Nanobody variants against ureidoglycolate hydrolase

Target, ureidoglycolate hydrolase: MFLNQGQPRFYLMRLPRRGLKFSQITRHTRCTQCLGSLHGKEWFIAVAPPADELQVDEIQAFRVPGDRFIKLEMGTWHAGPYFDHEEFIDFYNLELADTNLTDRETINLLQTYNLEFQIVP

Starting nanobody (VHH): QVQLVESGGGLVQAGGSLRLSCAASGFLVSNRTVGWYRQAPGKQRELVAAILRGGVEAYADFVKGRFTISRGNAKNTVYLQMNSLSVEDTAVYYCATSRNNSYFVDDMDYWGQGTQVTVSS

Predicted starting complex, target first:
């Protein structure tokens, strides 16, 4: 865990169902991030390795069971959490307090590559 | 000897459906990116959809949820289910694969012969 570049923040977030399609992918470079669901709910995330340029052919999807969490290393490209069987899922999240304000790089895959992606469960 | 053979094209009324098949030999469709592409008269060949190694599918923006790519691993075949077809979908449809897991048109190493899809109003 690398949290020394700002103030650590641990919080709960409620996310609505968004389905399994995505057209944006994001990275954070100043901290690691931990995510997990509450109440045993499975969910999905797409990731790609850290790189200065996203390699879209390295995007992979994972099913995350509700009895564990994931750690995203610094610079890991990710899209999610996604799910299709619940109206909402509550997640715990550990990152820096300003991660979503000052440490967010997002690629619009539709705009840049003219593509939409679908996670295959 | 990598070989790709498309089938399932034909004439269909607007609003109708077709299912295209791409039978592969010389490689396993489960191990490589396989894509569907199309070329309308007077236009350049363009990506329609690709199925990638990492549990994701990529779709061109113009698909707008109407088409679905899938694998049939037992038959070593990749499919394109096309629904809600319109006159603008009239084209020759090709399947292709590359040695480097790319889905960009210019990176494809092996192409099928194509199958004509004609959508009448």
């Amino acid at each position: 865990m690398f949290l020394n570049q700002g103030q650590p923040r641990f919080y709960l977030m409620r996310l609505p169902r968004r389905g399994l399609k995505f057209s944006q992918i994001t990275r954070h470079t100043r901290c690691t991030q931990c995510l997990g669901s509450l109440h045993g709910k499975e969910w999905f995330i797409a990731v790609a390795p850290p790189a200065d340029e996203l390699q879209v052919d390295e995007i992979q999807a994972f099913r995350v069971p509700g009895d564990r969490f994931i750690k995203l290393e610094m610079g890991t490209w990710h899209a999610g959490p996604y799910f299709d069987h619940e109206e909402f899922i509550d997640f715990y999240n550990l990152e820096l307090a300003d991660t979503n304000l000052t440490d967010r790089e997002t690629i619009n895959l539709l705009q840049t590559y003219n593509l939409e992606f679908q996670i295959v469960p | 000897q990598v070989q790709l053979v498309e089938s399932g094209g034909g004439l269909v009324q607007a609003g109708g459906s077709l299912r295209l098949s791409c039978a592969a030999s010389g490689f396993l469709v489960s191990n490589r990116t396989v894509g569907w592409y199309r070329q309308a008269p007077g236009k350049q060949r363009e990506l329609v959809a690709a199925i990638l190694r990492g549990g994701v599918e990529a779709y061109a923006d113009f698909v707008k949820g109407r088409f679905t790519i899938s694998r049939g691993n037992a038959k070593n075949t990749v499919y394109l289910q096309m629904n809600s077809l319109s006159v603008e979908d009239t084209a020759v449809y090709y399947c292709a694969t590359s040695r480097n897991n790319s889905y960009f048109v210019d990176d494809m190493d092996y192409w099928g012969q194509g199958t004509q899809v004609t959508v009448s109003s």

The site centred on the target strand around Glu116 and Gln118. The binder's CDR2 lay along it, with backbone hydrogen bonds from Gly54, Gly55, Glu57 and Tyr59 to target Ala61, Val120, Gln118 and Glu116, respectively. Binder Val56 and Ala58 faced a hydrophobic patch formed by target Ile59, Ala61, Leu115 and Phe117. Framework Asp61 met target Leu110 and Asn114, while Tyr103 in CDR3 rested against target Val56 and Leu115.

All structures and effects on binding were computed, not measured. Residues are numbered sequentially along each chain, without an antibody scheme. Each mutant was made from, and compared with, the best design so far, called the incumbent.

1. With Y59H applied, predicted binding was reduced. In CDR2, histidine kept the backbone hydrogen bond to target Glu116 but lost the tyrosine's packing against target Gln118. That packing may have mattered in this background, since new contacts from binder Val56 to target Gln60 and from binder Phe104 to target Val56 did not compensate.

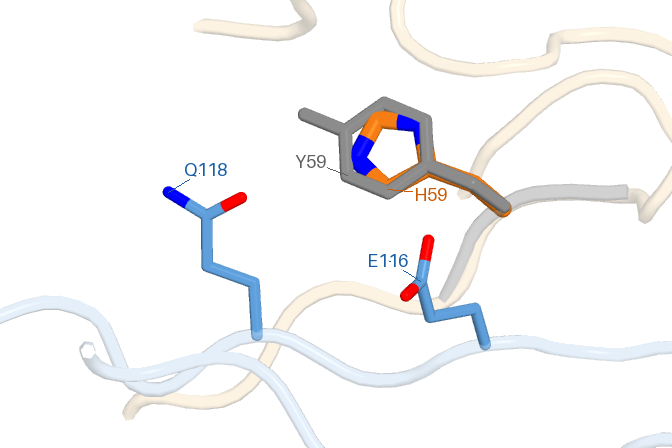
Y59H beside target Glu116 and Gln118, with the old side chain gray, the new one orange and target residues blue. Each close-up shows one of several predicted models, with close polar atoms joined by dashes; the text goes by what most predictions agree on, which may be fewer bonds.

2. A58R was flagged for a large loss of predicted affinity. The methyl group of binder Ala58 had sat against target Leu115 and Phe117, and the arginine mutant could not be placed reliably. A long, charged side chain probably fitted poorly against this close hydrophobic surface.

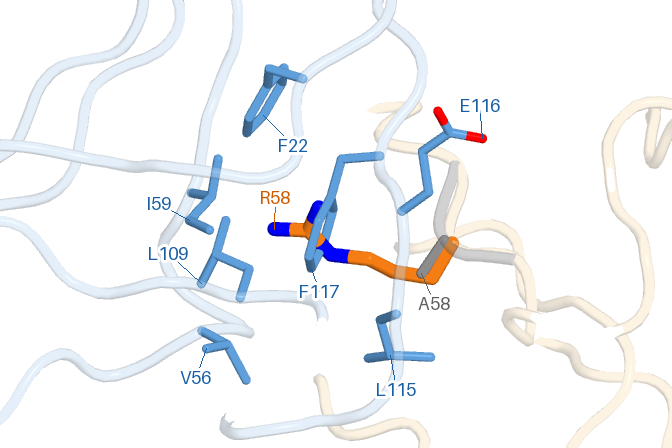
A58R laid onto the incumbent's pose, among target residues including Leu115, Glu116 and Phe117.

3. The E57A form was predicted to grip the target far more tightly. In CDR2, alanine kept the backbone hydrogen bond to target Gln118 and gave up the glutamate's packing against target Gln118 and Val120. Binder Ile51 now reached target Val120, and binder Val56 reached target Phe22. The smaller side chain may have let its neighbours settle against the target. This mutant became the incumbent.

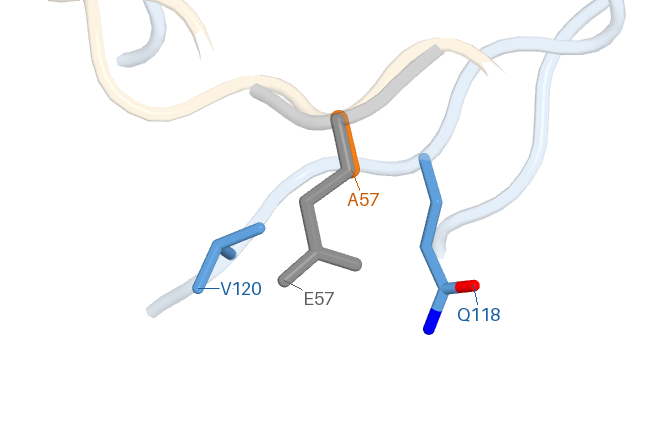
E57A with target Gln118 and Val120.

4. The computed outcome of A57Y was a large loss of binding. Tyrosine preserved the backbone bond to target Gln118 and lay against target Val120, and binder Asp61 gained packing with target Asn114. However, the contacts that binder Ile51 and Val56 had gained with alanine disappeared, suggesting that the ring obstructed the closer fit.

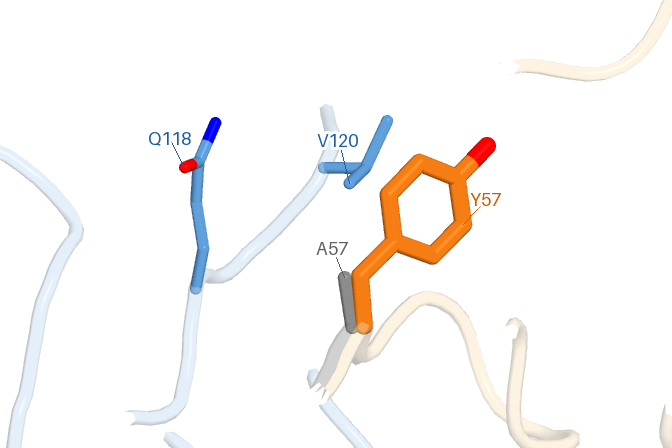
A57Y with target Gln118 and Val120.

5. A57T seemed to hurt modelled binding badly. Where alanine had supported backbone pairing with target Gln118, threonine yielded no trustworthy arrangement of the complex. Threonine usually suits strands, but even its small branched side chain may have been too much here.

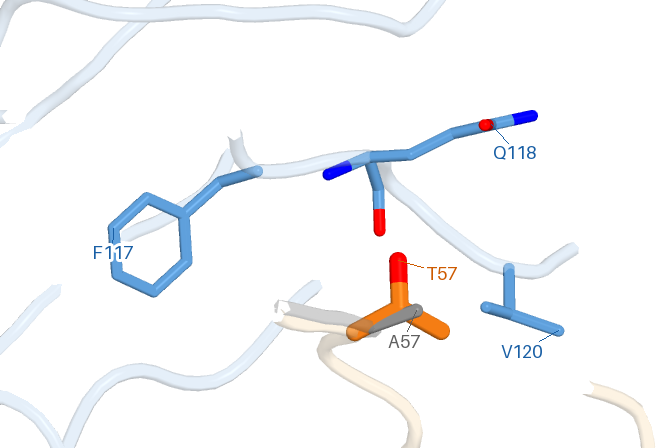
A57T laid onto the incumbent's pose, near target Phe117, Gln118 and Val120.

6. When the binder took on A57M, its predicted engagement was severely impaired. The position of this mutant on the target was uncertain, so the fate of the bond to target Gln118 could not be read. Methionine is flexible and nonpolar, which pointed to small size, more than removal of charge, as alanine's advantage.

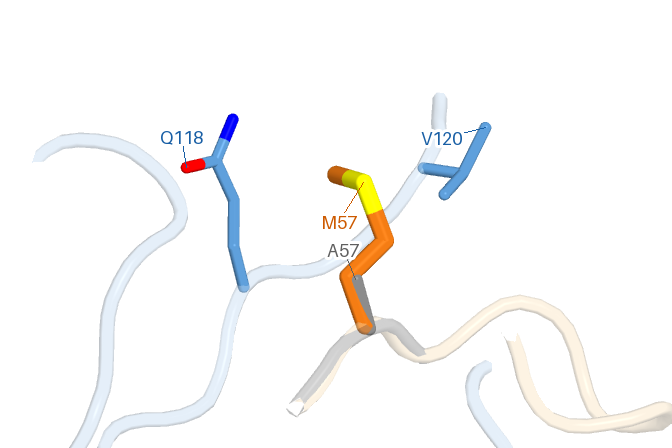
A57M with target Gln118 and Val120.

7. With R32K applied, predicted binding was enhanced. Neither arginine nor lysine at this CDR1 position touched the target consistently. Elsewhere, binder Tyr103 gained a hydrogen bond to the backbone of target Val56 and packing against target Asp57. Binder Asp61 also settled against target Asn114, while binder Ile51 left target Val120. The effect was presumably indirect, by a route the contacts did not reveal. R32K joined E57A in the incumbent.

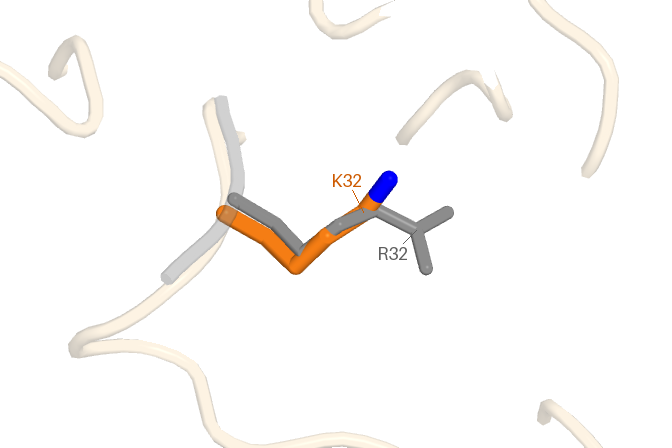
R32K, with no target residue close enough to be drawn.

8. Y103W was flagged for a large drop in computed affinity. In CDR3, tryptophan still lay against target Val56 and Leu115, but lost the tyrosine's hydrogen bond and its contact with target Asp57. Binder Asp61 and Phe104 lost their packing against target Asn114 and Val56, respectively, although binder Ala58 gained contact with target Leu115. The larger ring may have shifted the loop out of place.

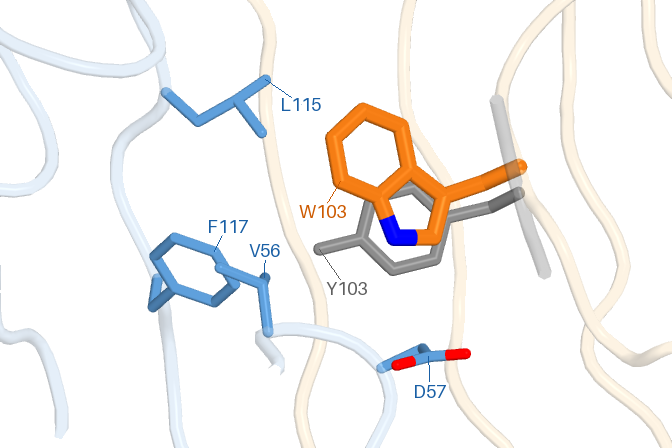
Y103W with target Val56, Asp57, Leu115 and Phe117.

9. The Y103I form was predicted to hold the target more tightly. Isoleucine gave up the tyrosine's packing against target Val56, Asp57 and Leu115, along with its hydrogen bond. Instead, its own backbone bonded to target Asp57. A compact aliphatic residue may have let the main chain approach that residue, a gain apparently worth more than the ring's contacts. Y103I was carried forward with R32K and E57A.

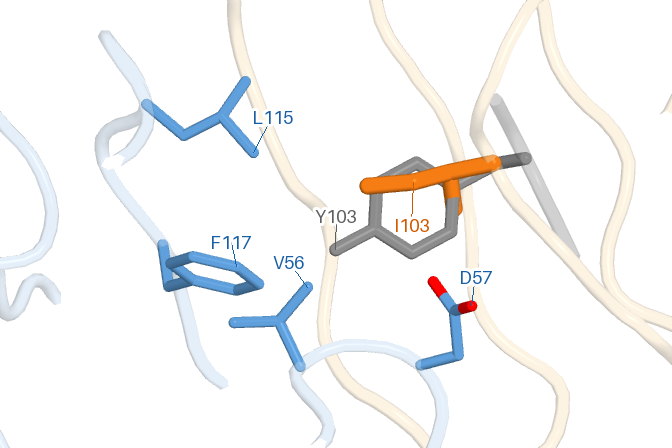
Y103I with target Val56, Asp57, Leu115 and Phe117.

10. The modelled outcome of Y59D was essentially no change, and the incumbent stayed. Aspartate kept the backbone bond to target Glu116, while binder Val56 lost contact with target Ala61. By this stage binder Tyr59 no longer leaned on target Gln118, which may explain why replacing it cost less than it had in the starting design.

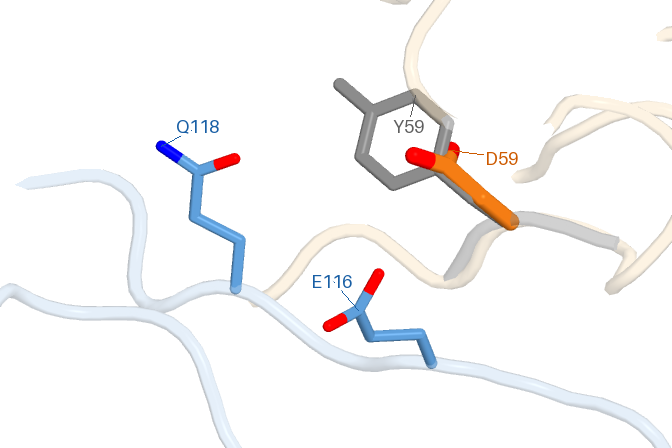
Y59D with target Glu116 and Gln118.

11. S102E seemed neutral for predicted binding and was not kept. The CDR3 serine had only grazed target Asp57, and glutamate put a second negative charge near it. Any repulsion may have been offset by new packing of binder Leu47, Ala58 and Phe104 against target Leu115.

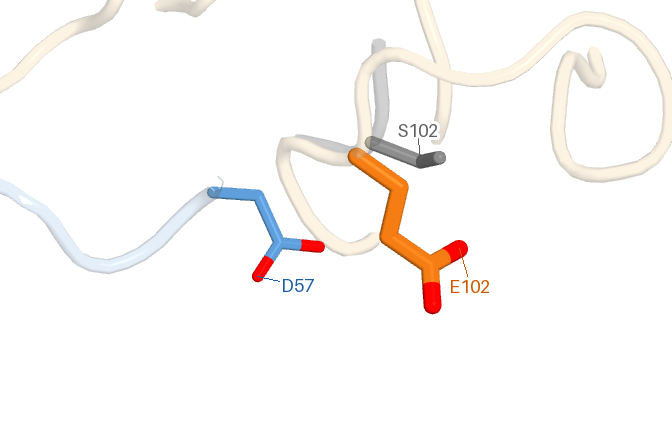
S102E with target Asp57.

12. Once the binder took on A58Y, its expected engagement fell sharply. Alanine had rested against target Phe117, whereas the tyrosine mutant had no dependable docked position. Together with the arginine result, this suggested too little room for a large side chain, charged or not.

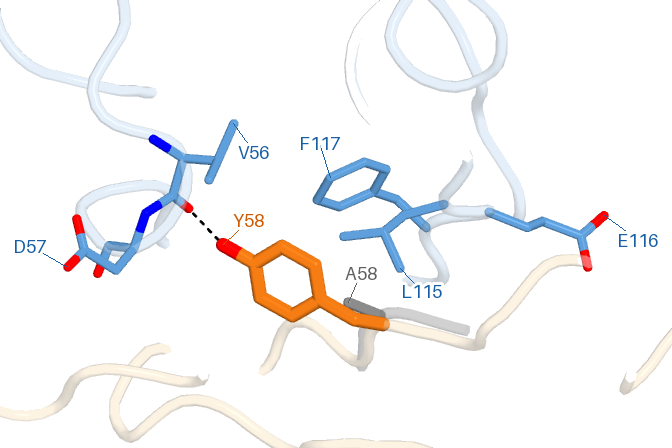
A58Y among target residues including Leu115, Glu116 and Phe117.

13. With L52P applied, computed binding was greatly reduced. The CDR2 leucine had packed against target Asp57, and proline made no lasting contact, though binder Val56 gained one with target Phe117. Proline restricts the backbone and lacks an amide hydrogen, so it may also have distorted the approach to the pairing strand.

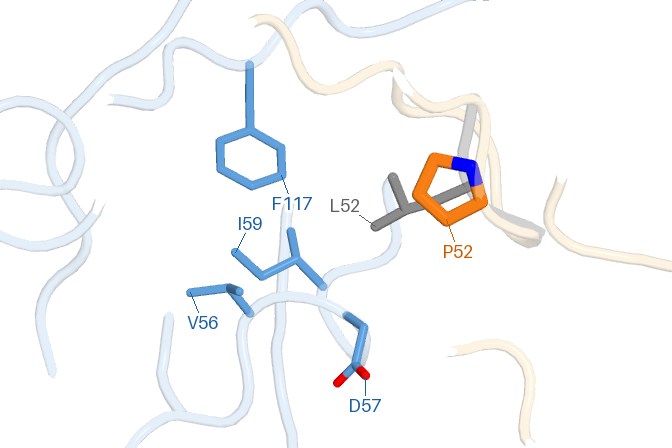
L52P with target Val56, Asp57, Ile59 and Phe117.

14. G54Y registered as making little difference to predicted affinity and was not adopted. Tyrosine kept the glycine's backbone bond to target Ala61, and both it and binder Val56 gained contact with target Gln60. This end of CDR2 apparently had room for a ring but drew no clear benefit from it.

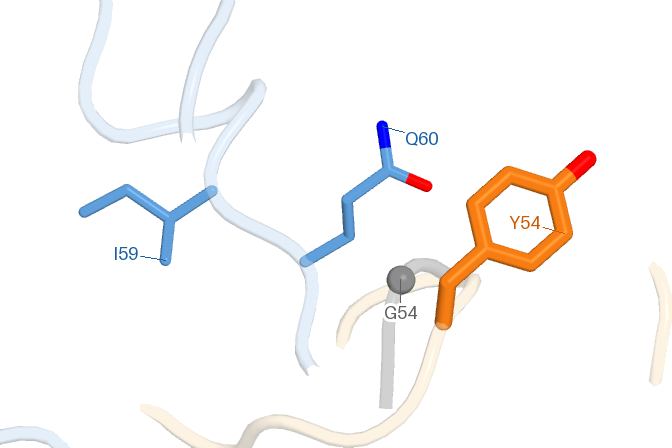
G54Y with target Ile59 and Gln60.

15. The Y59L form was predicted to grip about as tightly as the incumbent, which was retained. Like tyrosine and aspartate in this background, leucine made only the backbone bond to target Glu116. The position therefore seemed to contribute mainly through its main chain.

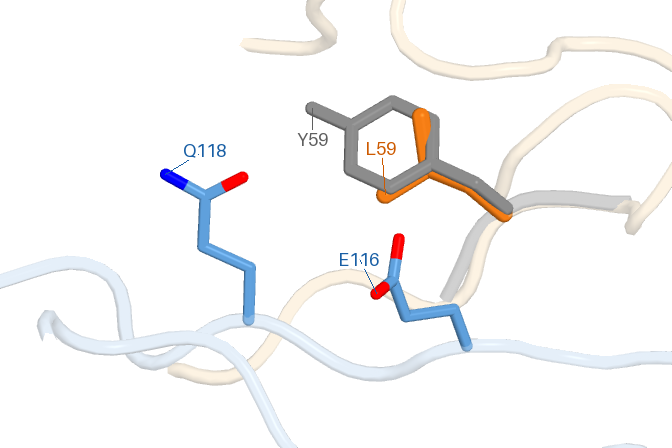
Y59L with target Glu116 and Gln118.

The best design carried R32K, E57A and Y103I. Its predicted binding was far better than that of the start, and its interface was modelled with confidence.

Final nanobody: QVQLVESGGGLVQAGGSLRLSCAASGFLVSNKTVGWYRQAPGKQRELVAAILRGGVAAYADFVKGRFTISRGNAKNTVYLQMNSLSVEDTAVYYCATSRNNSIFVDDMDYWGQGTQVTVSS

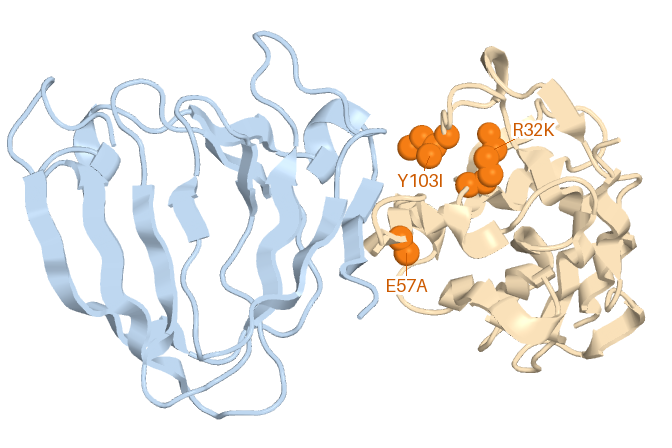
The final complex, with the target pale blue, the binder pale orange and the side chains that differ from the start as orange spheres.

Overall, the predictions favoured a binder that paired its backbone with the target, from positions 54, 55, 57, 59 and 61 to target Ala61, Val120, Gln118, Glu116 and Asn114, respectively. Binder Val56 supplied hydrophobic packing against target Phe22, Ile59, Ala61 and Ile119, with further contacts from binder Asp61 to target Leu110 and from binder Phe104 to target Val56. None of these three binder residues was varied.

The preferred binder side chains were alanine at both 57 and 58, leucine over proline at 52, isoleucine over an aromatic ring at 103, and lysine over arginine at 32. Position 54 tolerated tyrosine and 102 tolerated glutamate. Position 59 accepted aspartate or leucine in the final background, although histidine had scored worse in the starting one. The changes to avoid most, by prediction, were larger side chains at 57 or 58, proline at 52 and tryptophan at 103.